# Nanobody substitutions at the Complexin-2 interface

Target, Complexin-2 from Bacillota (possibly a single domain): MFYTMEEAAVLGGFLELYLDRDSVDPAVRERHRKFRQGLMRGALERADYEWAAATLGFLRPQWWPEHEDHRALENALLKTRTLASKKE

Starting nanobody: QVQLVESGGGLVQAGGSLRLSCVVSGSISSTYRMGWYRQAPGKQRELVAAIYSSGFTLYVDSVKGRFTISKDNAKKTVYLQMNSLKPEDTADYFCNLKTFSRPPRSVWGQGTQVTVSS

Structure prediction before any mutation:
Amino acid sequence: MFYTMEEAAVLGGFLELYLDRDSVDPAVRERHRKFRQGLMRGALERADYEWAAATLGFLRPQWWPEHEDHRALENALLKTRTLASKKE
Amino acid sequence: QVQLVESGGGLVQAGGSLRLSCVVSGSISSTYRMGWYRQAPGKQRELVAAIYSSGFTLYVDSVKGRFTISKDNAKKTVYLQMNSLKPEDTADYFCNLKTFSRPPRSVWGQGTQVTVSS
């Protein structure tokens, strides 16, 4: 797994908080669950990183500056963007 | 106030099994993650397994297939089933609760020692 365990854990929590809600478009909710399954199984593909990079960028203004996991979340976003842009 | 109490540590031979328990007292009204961390002498504390309020789980690669995290919401208890234990699993194991609330909360248990002998 390219993420550290802490990075993966904070991604899971952050995505659940913002996207696993009834007010969120069902297709978006299902897509994030697919991403979390890939994260759990160590089976993420380039399309997953592309989706996650866009999604985390969209959610980034909602991050709490004082959250203890803020740095791990910023590191995870950087890694995600790198993996999304990487040629196979 | 939320408190965590671990139990189930002990001495076991390599290849053996242990089940750790973490009892949660108090109420949690927000999205949360429970985690099991471990710390061996001279090493940093590492997260080895996590479970979210949704039931989603994560494991570090070194324990995948051997450790299982689970929860029983009725008993307010989180478990770590550790099978096929190895001497390198020897560590102090800590239960941790993180909430994704404002403000965020992080709560730790006291730890329970796991020693795996060859």

The site comprised a target helix spanning Met5 to Leu17, a second helical patch at Arg36, Leu39 and Met40, and a mostly looped stretch from Trp64 to Asp69. The binder's CDR2 loop lay against the helices, while CDR3 reached the looped stretch. Residues are numbered sequentially along each chain, not by an antibody scheme.

None of these binders was made or assayed, so all structures and outcomes are predictions. Each mutant was compared with its parent, the best design at that point.

## CDR2 and the target helices

Swapped into the starting design, F56V was predicted to impair binding severely. Binder Phe56 had rested against target Arg36 and Met40, and the mutant could not be placed reliably. Valine was probably too short to cover that patch.

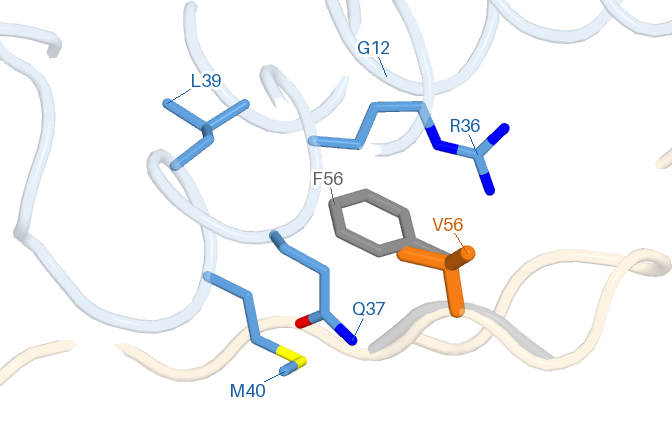
F56V laid onto the parent's pose, with the old side chain gray, the new one orange, and target residues including Arg36 and Met40 blue. The close-ups each come from a single predicted structure, whose polar contacts are dashed; the text counts only contacts that most of the models share.

The T31W/Y52L/F56E mutant was modelled as a far weaker binder, with no dependable pose. In the parent, Thr31 had touched target Glu16 and Leu17, while Tyr52 had covered target Ala9, Gly12 and Gly13 and hydrogen-bonded to the Ala9 backbone. Putting a carboxylate beside target Met40 may have been costly, but the three effects were not separated.

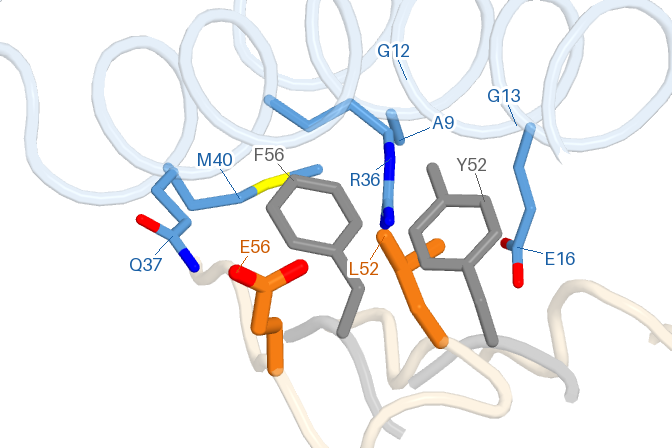
Y52L and F56E near target Gly12, Glu16, Arg36 and Met40.

L58D was evaluated next, and the prediction was strongly unfavorable. Binder Leu58 had sat among target Met5, Ala8, Ala9, Leu39 and Met40, and no convincing complex emerged with aspartate. These nonpolar side chains presumably offered nothing to repay stripping water from a charge.

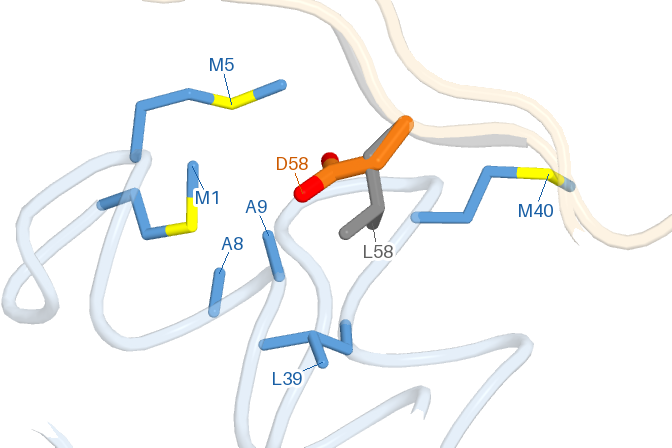
L58D laid onto the parent's pose, among target Met5, Ala8, Ala9, Leu39 and Met40.

Under Y52L alone, the interface was expected to become stronger, and this mutant became the parent. Leucine gave up the hydrogen bond to target Ala9 and lay against Gly12 and Glu16. Binder Arg33 gained a salt bridge to target Glu6, and binder Phe100 traded target Leu17 for Val10, while binder Thr31 and Ser53 lost contacts with target Glu16. The smaller side chain may have let the binder settle differently on the helix.

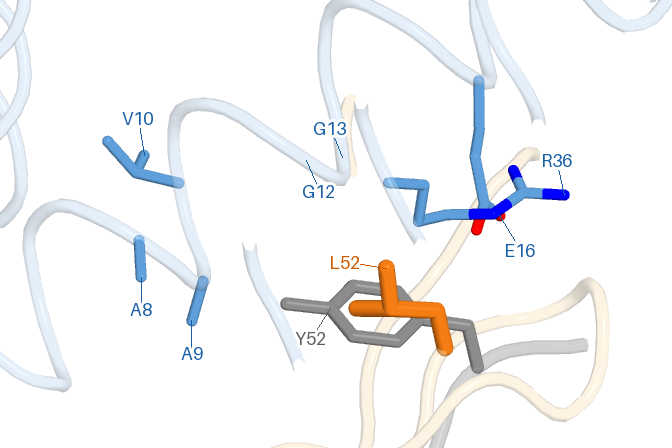
Y52L beside target Ala9, Gly12, Gly13 and Glu16.

## The CDR2 flank and the neighboring loops

Introduced together, T57I, Y59G and P104I sharply impaired predicted binding. Binder Thr57 and Tyr59 had only grazed target Met40 and Met5, respectively, while binder Pro104 had leaned on target His67. The mutant gave no trustworthy pose. Adding a glycine and removing a proline could both have loosened the backbone.

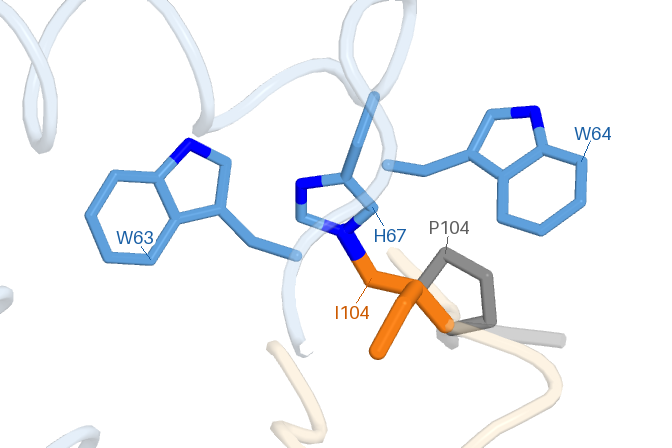
P104I near target Trp63, Trp64 and His67.

Built from the same parent, R33G/L58F/Y59V was computed to bind much more weakly, and its placement was uncertain. Glycine removed the side chain that had paired with target Glu6. Phenylalanine may also have crowded the space Leu58 filled between target Met5, Ala8, Ala9 and Leu39, although no single substitution could be blamed.

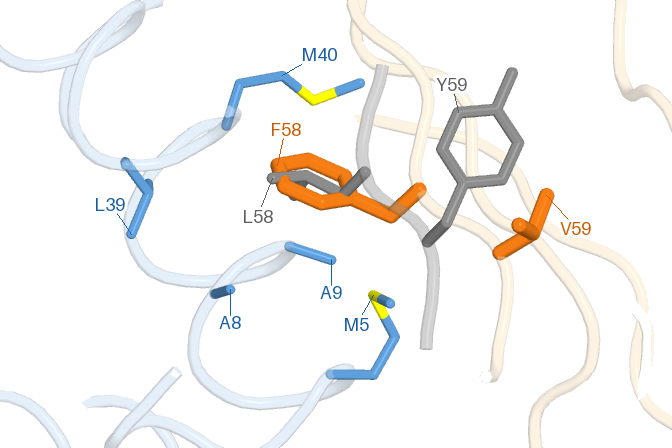
L58F and Y59V near target Met5, Ala8, Ala9 and Leu39.

For F56I/T57R/S106F, the predicted effect was very unfavorable. Binder Ile56 still met target Arg36 and Met40, and Arg57 remained at the margin. Binder Phe106, however, merely brushed target Glu68, to which serine had hydrogen-bonded. Binder Tyr37 and Leu52 also lost packing against target Glu6 and Glu16, respectively, so the cost may have been spread across the interface.

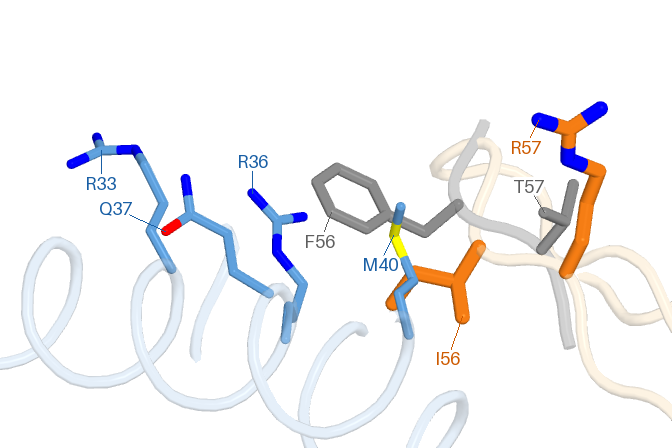
F56I and T57R near target Arg36, Gln37 and Met40.

With T31N, L52Y and R102N, the interface was expected to weaken greatly. The parent's Thr31 had contacted target Leu17, its Leu52 target Gly12 and Glu16, and its Arg102 target Trp64. Undoing the earlier gain at position 52 plausibly contributed, but there was no reliable mutant pose to explain the loss.

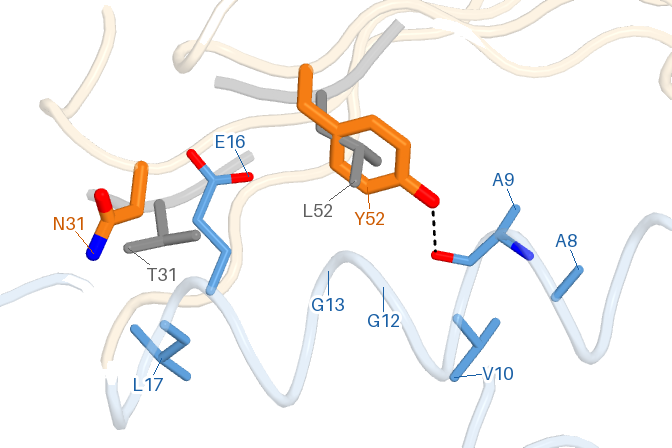
L52Y and T31N near target Gly12, Glu16 and Leu17.

On its own, T57R reduced predicted binding. Like threonine, arginine scarcely reached target Met40. Elsewhere, binder Tyr32 gained contacts with target Gly13 and Asp69, while binder Thr31 lost target Leu17 and binder Phe100 shifted from target Val10 to Leu17. These mixed changes did not clearly explain the decline.

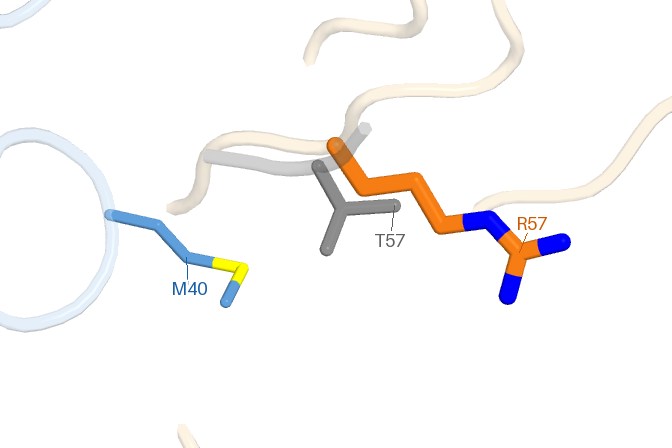
T57R beside target Met40.

## CDR2 around target Glu16 and Arg36

The S54N mutant was modelled as a far weaker binder than the parent. Binder Ser54 had hydrogen-bonded to target Glu16 through both backbone and side chain, whereas asparagine yielded no credible complex. Its longer amide side chain probably could not reproduce that close arrangement.

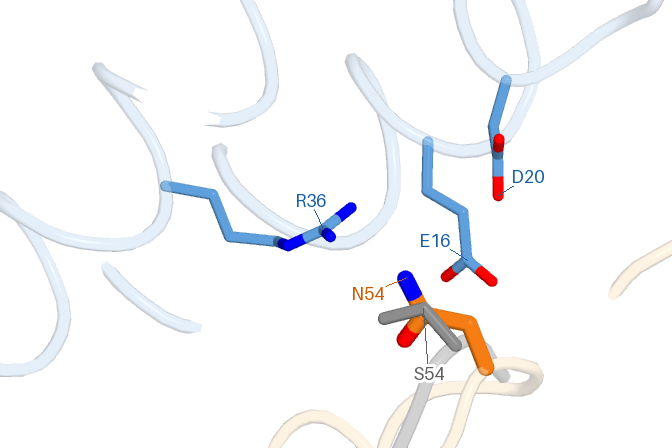
S54N near target Glu16, Asp20 and Arg36.

The prediction for S54T was also strongly unfavorable. Threonine kept a side-chain hydrogen bond to target Glu16 and packed against it, but the backbone hydrogen bond disappeared. One extra methyl group apparently disturbed the local geometry, suggesting that a hydroxyl alone was not enough.

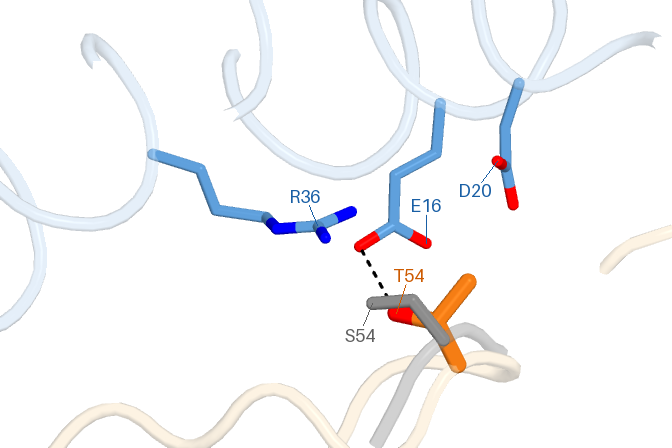
S54T near target Glu16, Asp20 and Arg36.

Under S54D, the computed interface became much weaker, and no pose could be assigned with confidence. Aspartate replaced a hydrogen-bond donor with a negative charge beside target Glu16, likely adding repulsion to the loss of serine's fit.

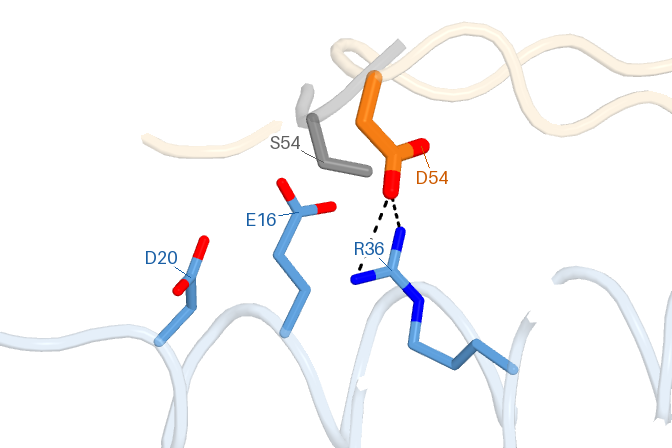
S54D near target Glu16, Asp20 and Arg36.

Swapped into the parent, F56M boosted predicted binding and was carried forward with Y52L. Methionine kept the contacts with target Arg36 and Met40 and added Leu39. Binder Ser54 and Phe100 also gained packing on target Glu16 and Leu17, respectively. A long, flexible side chain seemed to follow this surface better than a rigid ring or a short, branched group.

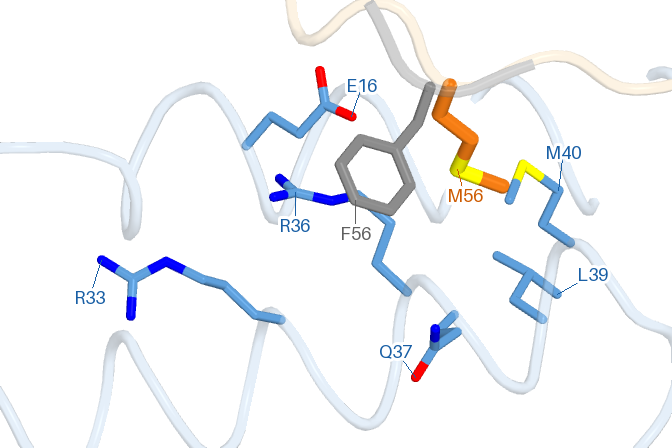
F56M against target Arg36, Leu39 and Met40.

## CDR3 and the target loop

The K98R/F100N/P104Y mutant was predicted to be the stronger binder and became the parent. Binder Arg98 retained lysine's salt bridges to target Glu6, Glu68 and Asp69 and added packing on Glu68; its broad guanidinium group may suit this acidic cluster. Binder Asn100 kept only target Leu17 and Trp64 from phenylalanine's wider footprint, while Tyr104, like proline, lay on target Glu66 and His67. Binder Arg33 gained a salt bridge to target Asp69. This comparison alone could not apportion the credit.

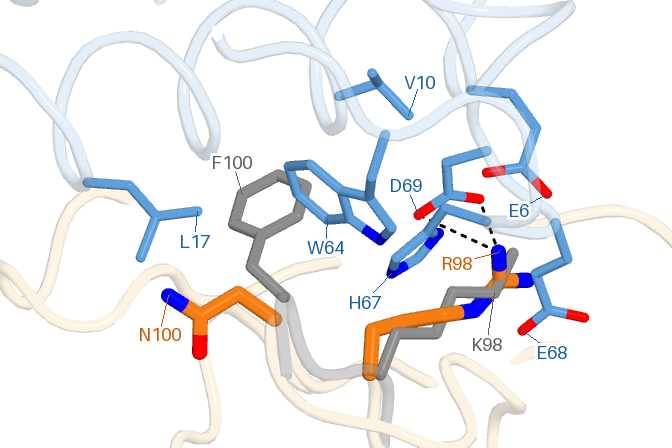
F100N and K98R near target Glu6, Leu17, Trp64, Glu68 and Asp69.

The reversion Y104P was evaluated, and the computed effect was unfavorable, so tyrosine stayed. Proline contacted target Trp64 and His67, with a backbone hydrogen bond to the latter, but no longer covered Glu66. The bridge from binder Arg33 to target Asp69 was lost, as was the backbone hydrogen bond from binder Thr99 to target His67. Tyrosine thus appeared to help in this background, perhaps by positioning CDR3.

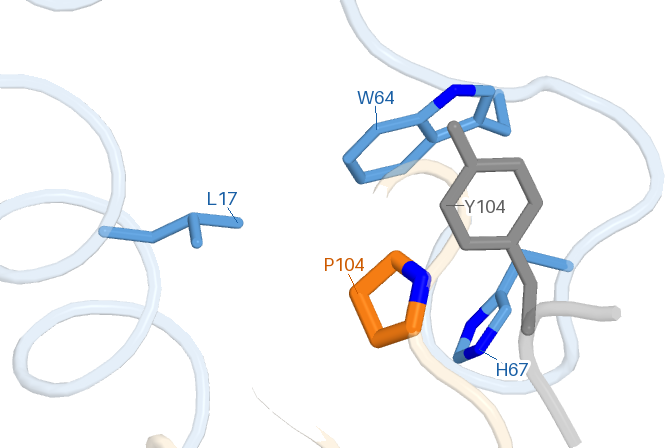
Y104P near target Leu17, Trp64 and His67, with the parent laid onto the mutant's pose.

## The patch around target Met5

Under L58R, the interface was expected to become far weaker. Binder Leu58 had nestled against target Met5, Ala8 and Ala9, and the mutant found no well-defined position. As with aspartate, a charged group probably suited this nonpolar patch poorly.

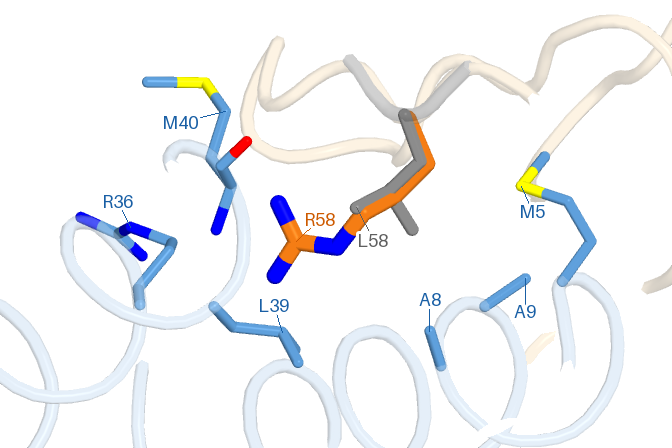
L58R laid onto the parent's pose, near target Met5, Ala8 and Ala9.

## The whole interface

The best design carried Y52L, F56M, K98R, F100N and P104Y. It was predicted to bind far better than the starting nanobody, with a confidently modelled interface.

Final sequence: QVQLVESGGGLVQAGGSLRLSCVVSGSISSTYRMGWYRQAPGKQRELVAAILSSGMTLYVDSVKGRFTISKDNAKKTVYLQMNSLKPEDTADYFCNLRTNSRPYRSVWGQGTQVTVSS

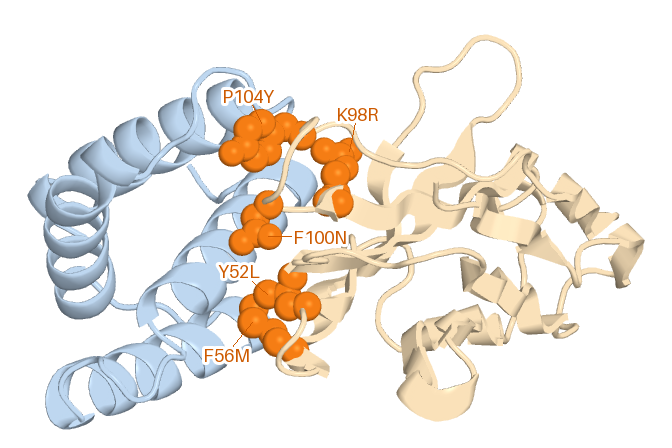
The final complex, with the target pale blue, the binder pale orange and side chains that differ from the start as orange spheres.

Against the target helices, the predictions favored a closely fitted CDR2. That meant leucine at binder position 52 over target Gly12 and Gly13, serine at 54 bonding to target Glu16, methionine at 56 across target Arg36, Leu39 and Met40, and leucine at 58 by target Met5, Ala8 and Ala9.

Toward the target loop, they favored tyrosine at binder position 104 against target Glu66 and His67. The preferred design also presented Arg33 and Arg98 to the target's acidic cluster of Glu6, Glu68 and Asp69, although neither arginine, nor binder Asn100, was assessed in isolation.

The predictions argued against charge of either sign at binder position 58, a short branched residue at 56, arginine at 57, and even conservative replacements for Ser54.